# Computed interface variants of a 74-residue minibinder on a peptide chain release factor-like protein

The target is a peptide chain release factor-like protein from Planctomycetota, possibly one domain of it. The binder covers a face built mainly from strands, where a shallow hydrophobic patch is ringed by charged and polar side chains, with an arginine-bearing loop at one edge and helical residues at another. All structures, and all the binding outcomes read from their modelled interfaces, are computed predictions, not measurements.

Target sequence: MHPAALDDDSLLEDCDETRTRRGGPGGQHRNKVETAVVLLHRPTGIAAEASERRSQAENRAVAVERLRLRLALEHREPVGEKPTALWRSRVRDGRLAIAIRHRDYPTLIAEAFDQLQAAGFRTASAAAALGVTTSQLIGLFRRSGPAWTAVNNARATAGLRRWA

Starting binder sequence: MDEEKLKEIVEKVIEEAKKRGEENAAYVVLLKQKLENPEGLEKFILFLAKSPLEMVDENSPEYWIAKVIRKELK

Co-folded model of the target and the binder:
């Protein structure tokens, strides 16, 4: 199972959490509360941080969200024989039904990216394996700047043209 | 890569952070902690080195840390 698919508690069991003071003009000794949060996922070495919210709790939640997306984009797992139950629950008639910024977006990205890697990053092959159109597969990545950049870098590394 | 090289890389990052006045940057703090408990340090260093520079602010710690580590890995 891809780590991006774990619930928050299970994911955080494998993470180191660090707090630090926010940098910048007011950060020297004016703000004594450590509000910035960094999470390190020990098994992969992948990390994420958040410091722009006012509280540690808010920054922790943002850091978890960022970590989950980074895991989805930067860590590859082998694909199974069929798409996951979650993926299949979101597909109707070749269309992927997920709201923008839905909490399952990183999990769906992880599965789609793993399938792309298994298909040598050939879009049509990956889309067929996932039961969606090529437009739907491409559109999933286009929703996120980081996801768009990551998949196109991976395609270029594989010797393929970037998606347009 | 052996543990001594990994720690040398971390110390180079800490030196650069001091020059920039950015010792409190979150990734620098975490690297300092890993000098005492190096579990996962190699993977973390490789993750930092692989930072997608086109996606990060060139003034950010993530950017300059990647540059320092890449230089040390050559």
């Amino acid at each position: 199972m891809h780590p991006a698919a774990l619930d928050d508690d299970s994911l955080l069991e494998d993470c180191d959490e660090t707090r630090t003071r926010r940098g910048g003009p007011g950060g020297q000794h004016r703000n004594k509360v450590e509000t910035a949060v960094v999470l390190l996922h020990r098994p992969t070495g992948i990390a994420a941080e958040a410091s722009e919210r006012r509280s540690q709790a808010e920054n922790r939640a943002v850091a978890v969200e960022r970590l989950r997306l980074r895991l989805a984009l930067e860590h590859r797992e082998p694909v199974g024989e069929k798409p996951t139950a979650l993926w299949r629950s979101r597909v109707r008639d070749g269309r992927l039904a997920i709201a923008i910024r839905h909490r399952d977006y990183p999990t769906l990205i992880a599965e789609a990216f793993d399938q792309l890697q298994a298909a040598g990053f050939r879009t049509a092959s990956a889309a067929a394996a996932l039961g969606v159109t090529t437009s739907q597969l491409i559109g999933l990545f286009r929703r996120s700047g980081p996801a768009w950049t990551a998949v196109n870098n991976a395609r270029a590394t594989a010797g393929l043209r970037r998606w347009a | 890569m052996d543990e001594e090289k990994l720690k040398e890389i971390v110390e180079k990052v800490i030196e650069e952070a001091k020059k920039r006045g950015e010792e409190n940057a979150a990734y620098v703090v975490l690297l300092k902690q890993k000098l005492e408990n190096p579990e996962g340090l190699e993977k973390f260093i490789l993750f930092l080195a692989k930072s997608p520079l086109e996606m990060v602010d060139e003034n950010s710690p993530e950017y300059w840390i990647a540059k320092v580590i890449r230089k040390e890995l050559k």

On the target, Val38, Leu40, Ile46 and Ala47 form the hydrophobic patch. Asp16, Thr18 and Thr20 line one side, Arg42 and Pro43 sit in a loop, and Arg70, Glu74 and Thr149 come from helices. The starting binder meets this face mostly with helices 2 and 3. Binder Tyr27, Leu30, Phe44 and Phe47 cover the patch, Lys34 pairs with Asp16, and Lys43 hydrogen-bonds to the backbone of Pro43. The backbone of binder Asn24 hydrogen-bonds to Thr20. This design is the first reference.

**Mutant 1.** S51Q changes a binder loop residue that has no steady contact with the target. The result is a predicted gain, and the mutant becomes the reference. Gln51 makes only marginal contact with target Arg70 and Glu74. Its longer polar side chain may suit these charged neighbors, though so slight a contact explains little.

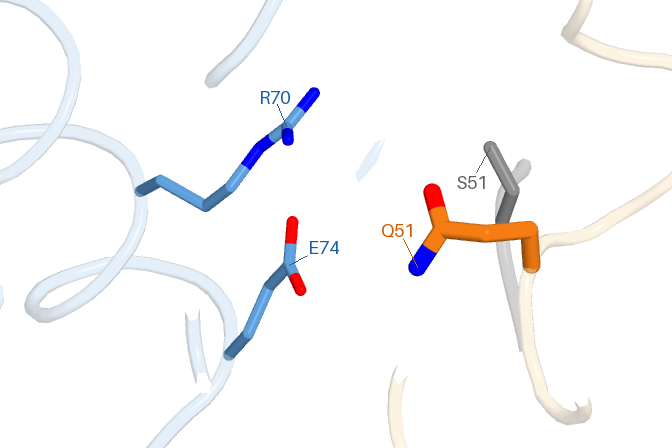
Close-up of S51Q with target Arg70 and Glu74; the old side chain is gray, the new one orange and the target's residues blue. Each close-up shows one of several predicted models, with close polar atoms joined by dashes; a bond that most other predictions lack is treated as absent in the text.

**Mutant 2.** A26Y/K34A/F47M alters three helical positions. In the reference, Ala26 packs against target Val38 and Glu49, Lys34 forms a salt bridge with Asp16 and lies against Leu40, and Phe47 covers Gly45, Ile46, Ala47 and Arg70. A large predicted loss follows, and the reference stays. The model does not place the mutant reliably, so its new contacts cannot be read. K34A removes the positive charge facing Asp16, a possible contributor, but the three effects are not separated.

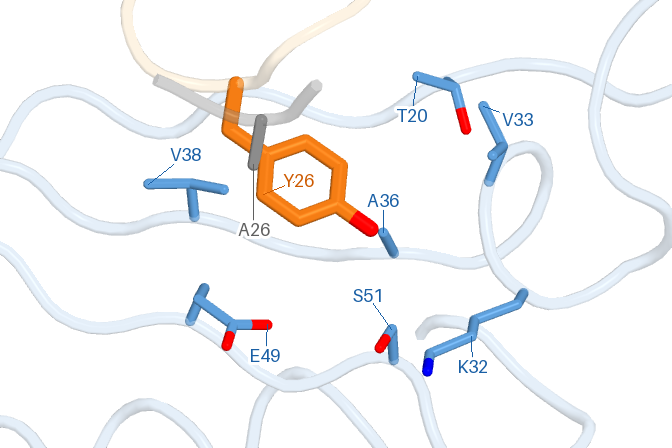
Close-up of A26Y with target residues including Thr20, Val38 and Glu49.

**Mutant 3.** E39K reverses the charge of a binder loop residue that packs against target Arg42 and forms a salt bridge with it. This mutation brings a predicted loss and is not kept. Lys39 now lies near Arg42, positive beside positive, so repulsion in place of attraction is the likely reason.

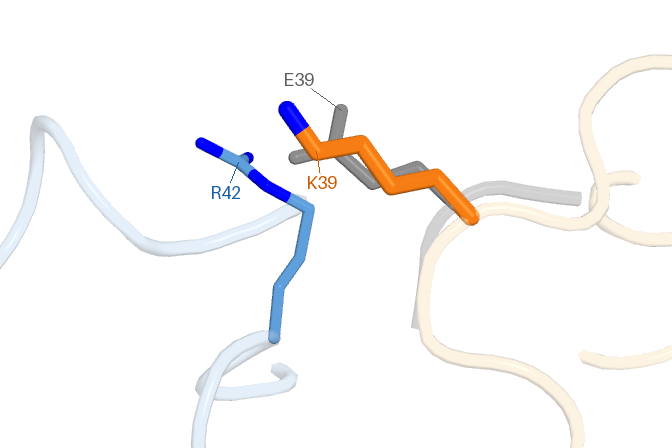
Close-up of E39K with target Arg42.

**Mutant 4.** N24L/F44L/M55N touches three separate parts of the interface. Asn24 offers its backbone to Thr20, Phe44 packs on Leu40 and Ala47, and Met55 rests on Thr149. The predicted loss is large, and the reference is unchanged. No dependable placement emerges from which to read new contacts. Leu44 gives up an aromatic ring over the hydrophobic patch, which may matter, but the trio does not show which mutation is responsible.

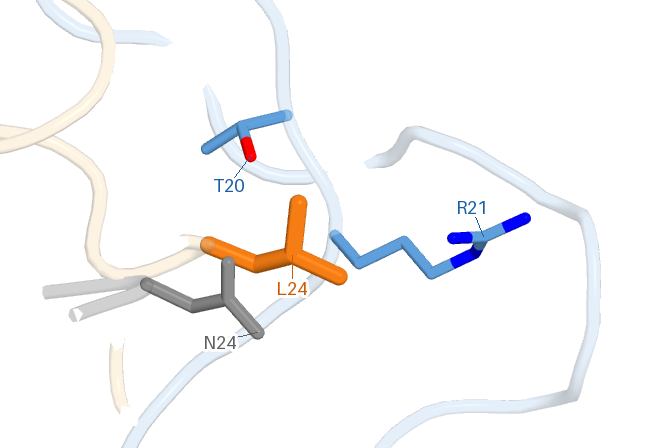
Close-up of N24L with target Thr20 and Arg21.

**Mutant 5.** Y27E replaces a helix 2 tyrosine that packs on target Val38 and Ala47 and hydrogen-bonds to Arg70. Here the computation gives a large predicted loss, this time from a single mutation, and the reference holds. The mutant's pose is too uncertain to show what Glu27 touches. The likely reason is the loss of an aromatic ring, replaced by a charged group, over the hydrophobic Val38 and Ala47.

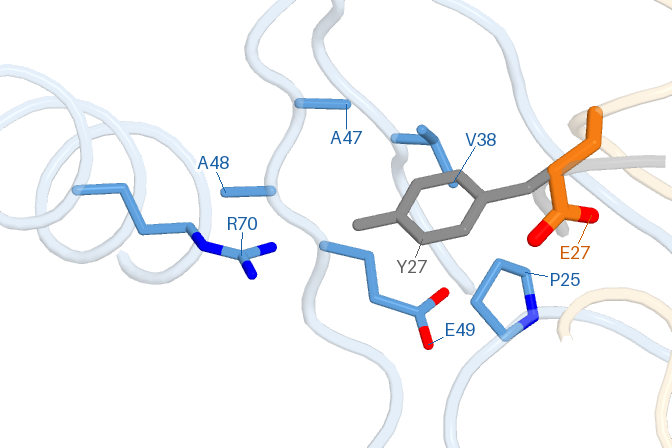
Close-up of Y27E with target residues including Val38, Ala47 and Arg70.

**Mutant 6.** N24W/E39K/Q51Y combines three loop mutations. Asn24 supplies the backbone hydrogen bond to Thr20, Glu39 pairs with Arg42, and Gln51 sits at the margin of Arg70 and Glu74. The mutant is set aside after a large predicted loss, and its contacts cannot be assigned with confidence. Like charges at Lys39 and Arg42 probably contribute, since E39K alone also loses. That loss was smaller, however, so N24W, Q51Y or the combination may add to it.

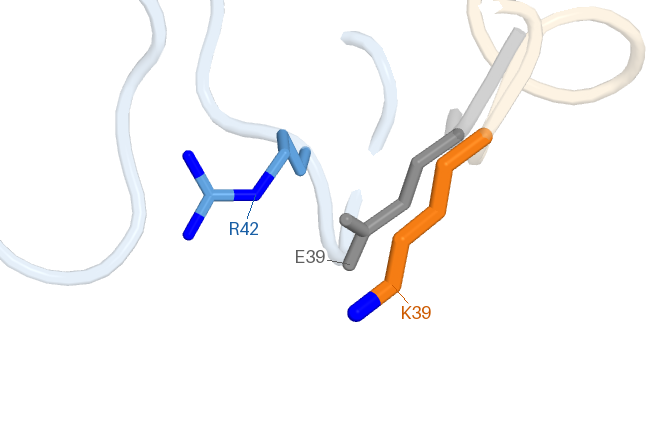
Close-up of E39K, laid onto the earlier design's pose, with target Arg42.

**Mutant 7.** G40D places a negatively charged side chain in the binder loop beside Glu39, where Gly40 only grazes target Arg42. A large predicted loss results, and the reference remains. The mutant has no trustworthy pose. An acid near an arginine might be expected to help, so the contacts do not explain this outcome. Perhaps the loop depends on glycine's lack of a side chain.

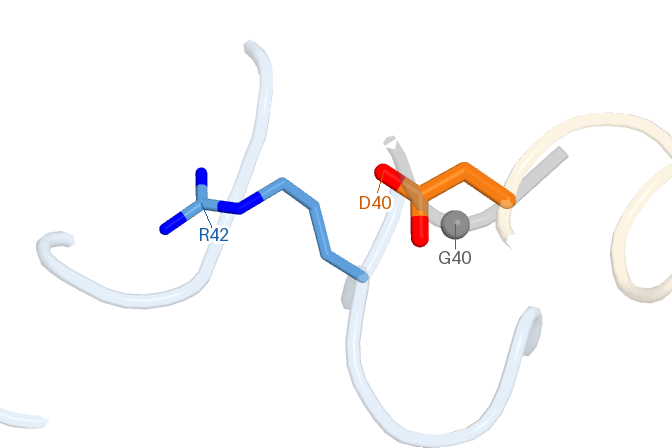
Close-up of G40D with target Arg42.

**Mutant 8.** F44L tests alone a mutation already seen in a trio. Phe44, on helix 3, packs on target Leu40 and Ala47. The outcome is a predicted loss, and phenylalanine is retained. The position of Leu44 on the target is not resolved. Leucine is still hydrophobic but smaller and not aromatic, so it probably covers the patch less fully.

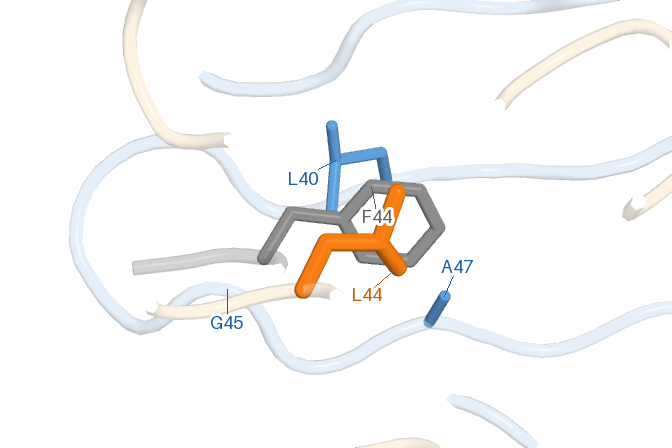
Close-up of F44L with target Leu40, Gly45 and Ala47.

**Mutant 9.** E39D shortens the acidic side chain that packs on target Arg42 and forms a salt bridge with it. There is essentially no predicted change, and the reference carries on with glutamate. Asp39 keeps both the packing and the salt bridge. Negative charge therefore seems to matter more here than the exact length of the side chain.

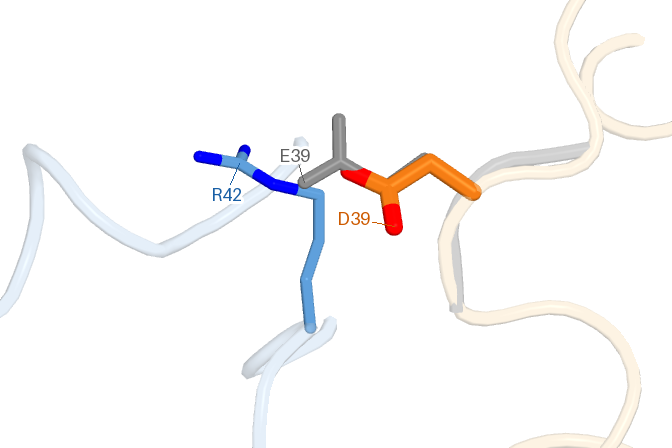
Close-up of E39D with target Arg42.

**Mutant 10.** A26Q/E39R/F44K changes Ala26, which packs on Val38 and Glu49, Glu39, which pairs with Arg42, and Phe44, which covers Leu40 and Ala47. The predicted loss is large, and none of the three is adopted. The modelled placement is too unsure to give new contacts. Arg39 would set positive charge against Arg42, and Lys44 would put charge over a hydrophobic patch. Either could contribute, but neither is isolated.

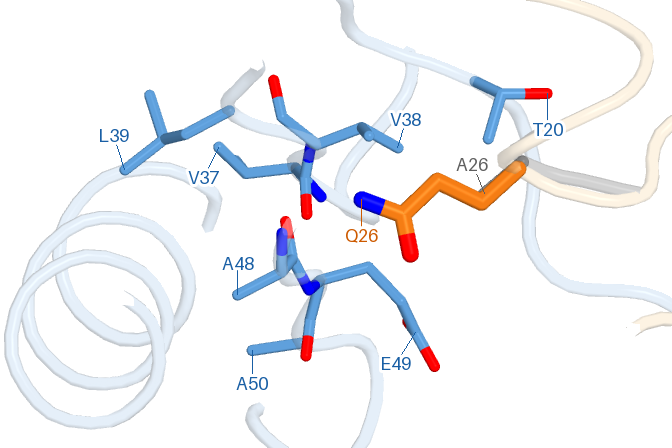
Close-up of A26Q, laid onto the earlier design's pose, with target residues including Thr20, Val38 and Glu49.

**Mutant 11.** N24D/A26H/Y27V alters neighboring residues where helix 2 begins. Asn24 makes its backbone hydrogen bond to Thr20, Ala26 packs on Val38 and Glu49, and Tyr27 packs on Val38 and Ala47 while hydrogen-bonding to Arg70. Again there is a large predicted loss, and the reference persists. New contacts cannot be read with confidence. Val27 stays hydrophobic but lacks tyrosine's ring and hydroxyl, a plausible part of the loss that the other two mutations obscure.

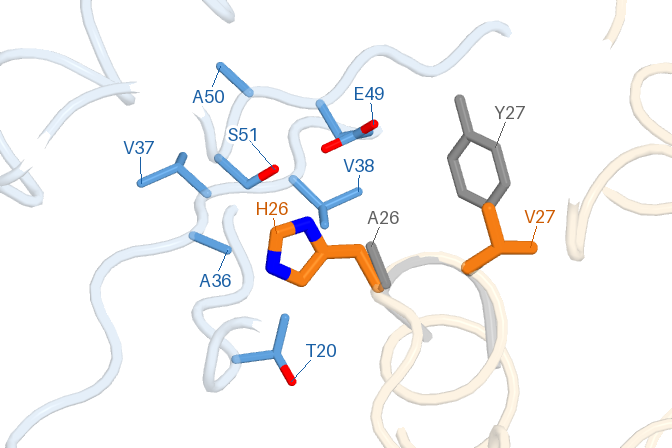
Close-up of A26H and Y27V, laid onto the earlier design's pose, with target residues including Thr20, Val38 and Glu49.

**Mutant 12.** M55V trims a binder loop residue that packs on target Thr149. The computation predicts practically no change, so the mutation is not carried forward. Val55 has no steady contact with the target, probably because it is shorter. The methionine's contact with Thr149 thus appears to add little.

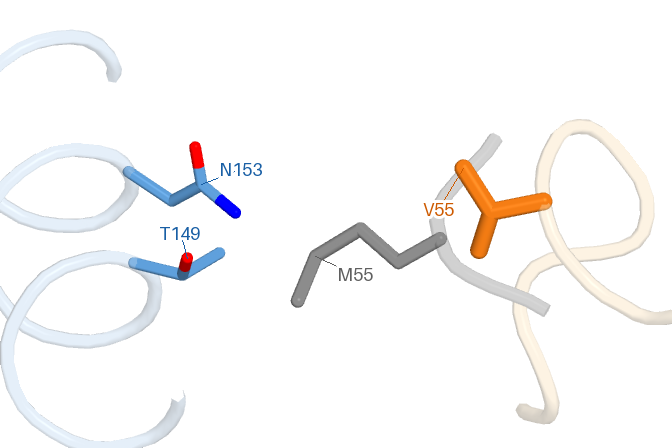
Close-up of M55V with target Thr149 and Asn153.

**Mutant 13.** A26G/L30I/F44L makes three changes among hydrophobic residues. Ala26 packs on Val38 and Glu49, Leu30 on Leu40, and Phe44 on Leu40 and Ala47. This mutant shows a predicted loss and is not adopted. Its pose is not reliable enough to list contacts. F44L alone gives a loss of the same broad size, so reduced coverage by Leu44 may account for much of it. The effects of A26G and L30I remain unknown.

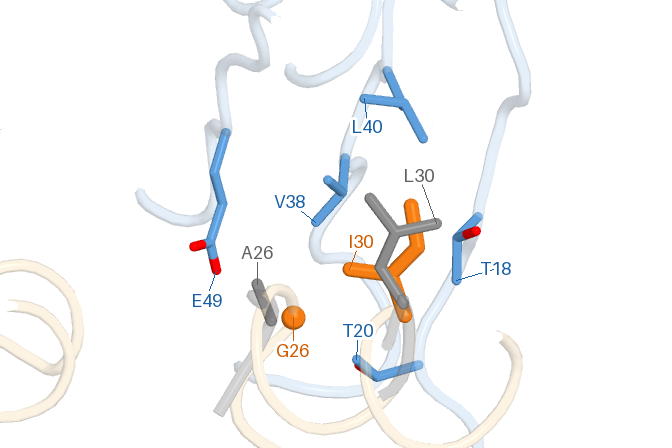
Close-up of L30I and A26G with target residues including Thr18, Val38 and Leu40.

**Mutant 14.** I14V/Q33S/W64Q includes only one residue in steady contact with the target: Gln33, which hydrogen-bonds to Thr18. Ile14 and Trp64 have no such contact. Even so, the predicted loss is large, and the reference stays in place. No firm pose is available. W64Q swaps a large aromatic side chain for a polar one, which may disturb the binder itself, but the trio does not isolate that effect.

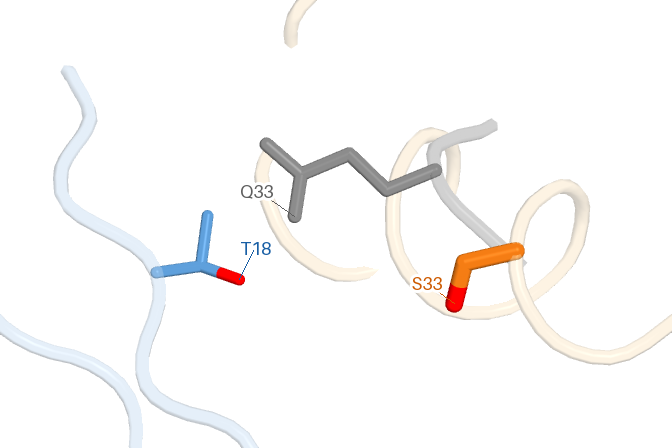
Close-up of Q33S with target Thr18.

**Mutant 15.** K34R/F44W/E62S affects Lys34, which pairs with Asp16 and lies against Leu40, Phe44, which packs on Leu40 and Ala47, and Glu62, which forms a salt bridge with Arg70. The mutant is dropped with a large predicted loss, and its contacts are unresolved. Arg34 keeps its positive charge, so loss of charge there is not the answer. Trp44 may be too bulky for its site, though this remains untested alone.

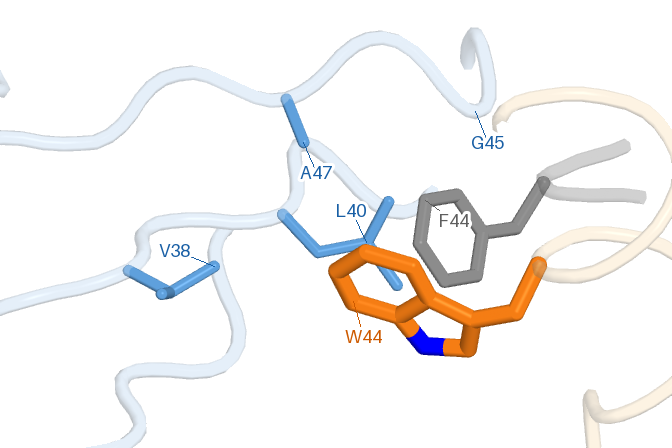
Close-up of F44W with target Val38, Leu40, Gly45 and Ala47.

**Mutant 16.** E62A removes the acidic side chain that forms a salt bridge with target Arg70. Essentially no change is predicted, and glutamate stays in the reference. Ala62 has no steady contact with the target. The model also loses the Asn24 backbone hydrogen bond to Thr20, as well as Tyr27's packing on Ala47 and hydrogen bond to Arg70. The contact list alone would suggest a penalty, so it does not explain the tie.

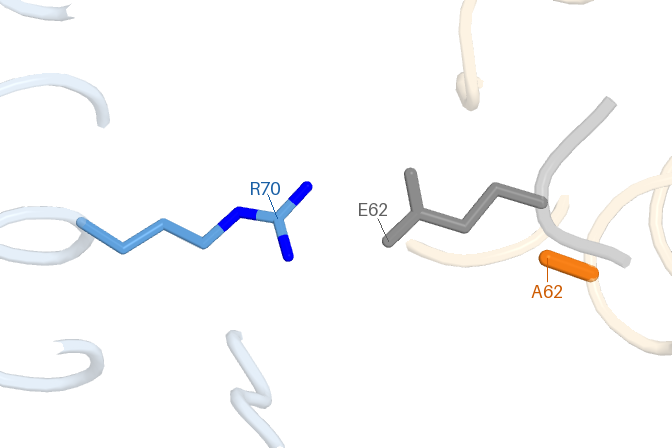
Close-up of E62A with target Arg70.

**Mutant 17.** K34L/E39D/K43I changes Lys34, paired with Asp16 and packed on Leu40, Glu39, paired with Arg42, and Lys43, which hydrogen-bonds to the backbone of Pro43 and packs on Thr44. A large predicted loss keeps the reference as it is. The mutant cannot be placed confidently. E39D alone is neutral, so suspicion falls on the two lysines, whose replacements are uncharged and cannot form the same polar contacts. Their shares are not separated.

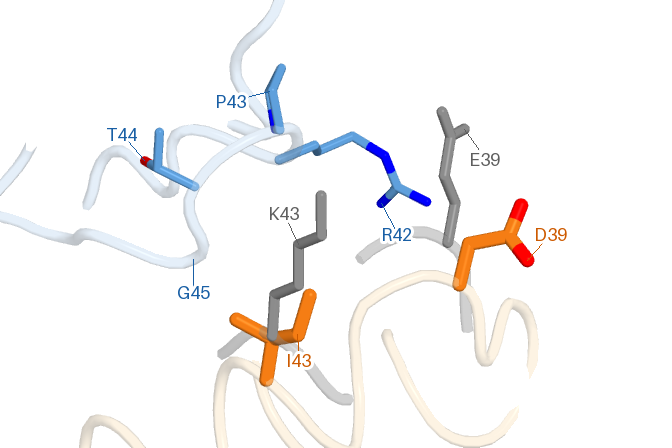
Close-up of K43I and E39D with target Arg42, Pro43, Thr44 and Gly45.

**Mutant 18.** Q33K/E42D/D57K combines Gln33, which hydrogen-bonds to target Thr18, with Glu42 and Asp57, which have no steady target contact. The trio brings a predicted gain, and all three mutations enter the reference. Lys33 packs on Thr18 without the earlier hydrogen bond, while Asp42 and Lys57 still make no steady contact. These contacts do not explain the gain, and no single mutation can be credited.

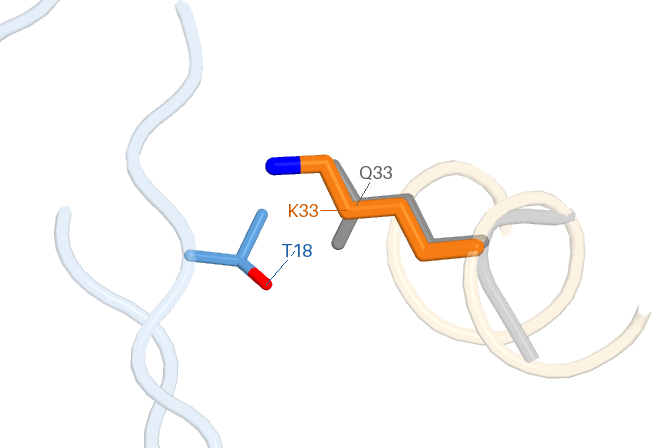
Close-up of Q33K with target Thr18.

**Mutant 19.** F47W exchanges one aromatic residue for a larger one on helix 3, where Phe47 packs on target Gly45, Ile46, Ala47 and Arg70. The change yields a large predicted gain, and the mutant becomes the reference. Trp47 still packs on Gly45, Ile46 and Ala47, no longer on Arg70, and adds a hydrogen bond to Glu74. A close approach of like charges between binder Glu62 and target Glu49 also disappears. The likely reason is that tryptophan combines broad aromatic coverage with a polar group that phenylalanine lacks.

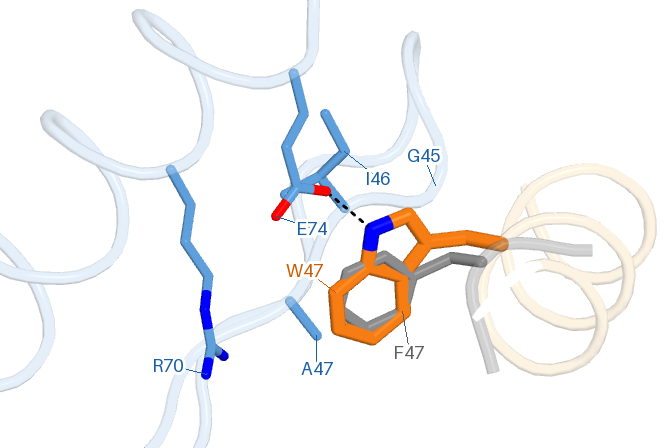
Close-up of F47W with target Gly45, Ile46, Ala47, Arg70 and Glu74.

Mutant 19 is the best design overall. It differs from the starting binder by Q33K/E42D/S51Q/D57K/F47W, and its predicted binding is far better.

Final binder sequence: MDEEKLKEIVEKVIEEAKKRGEENAAYVVLLKKKLENPEGLDKFILWLAKQPLEMVKENSPEYWIAKVIRKELK

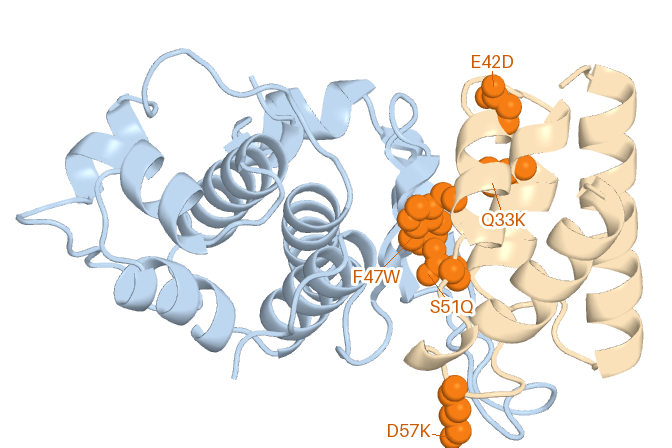
The whole final complex, with the target in pale blue, the binder in pale orange, and the side chains that differ from the start as orange spheres.

**What this target wants from a binder**

The predictions favor a broad hydrophobic surface over the target's Val38, Leu40, Ile46 and Ala47, framed by matched charges. Binder position 47 calls for a large aromatic residue, and tryptophan is clearly preferred to phenylalanine. Position 44 favors phenylalanine: leucine loses on its own, while lysine and tryptophan appear only in losing combinations. Position 27 favors tyrosine, since glutamate alone costs heavily and valine occurs in a losing trio.

Facing target Arg42, position 39 needs an acid. Aspartate and glutamate perform alike, whereas a positive charge is best avoided. Gly40 is best left alone. Facing Asp16, lysine at position 34 is the safest choice, although its replacements were never tested singly. The same caution applies to Lys43, which reaches the backbone of Pro43, and to Asn24, whose backbone meets Thr20. Ala26 is also best kept small: tyrosine, glutamine and histidine all occur in mutants with large losses, but never alone.

Other positions are more permissive. M55V and E62A are each neutral, and S51Q helps. Lysine at position 33 is compatible with a gain, though its own share is unknown. Two broader cautions follow. A listed contact is not always worth much, as position 62 shows, and residues away from the target, such as Trp64, may still matter to the binder's own structure.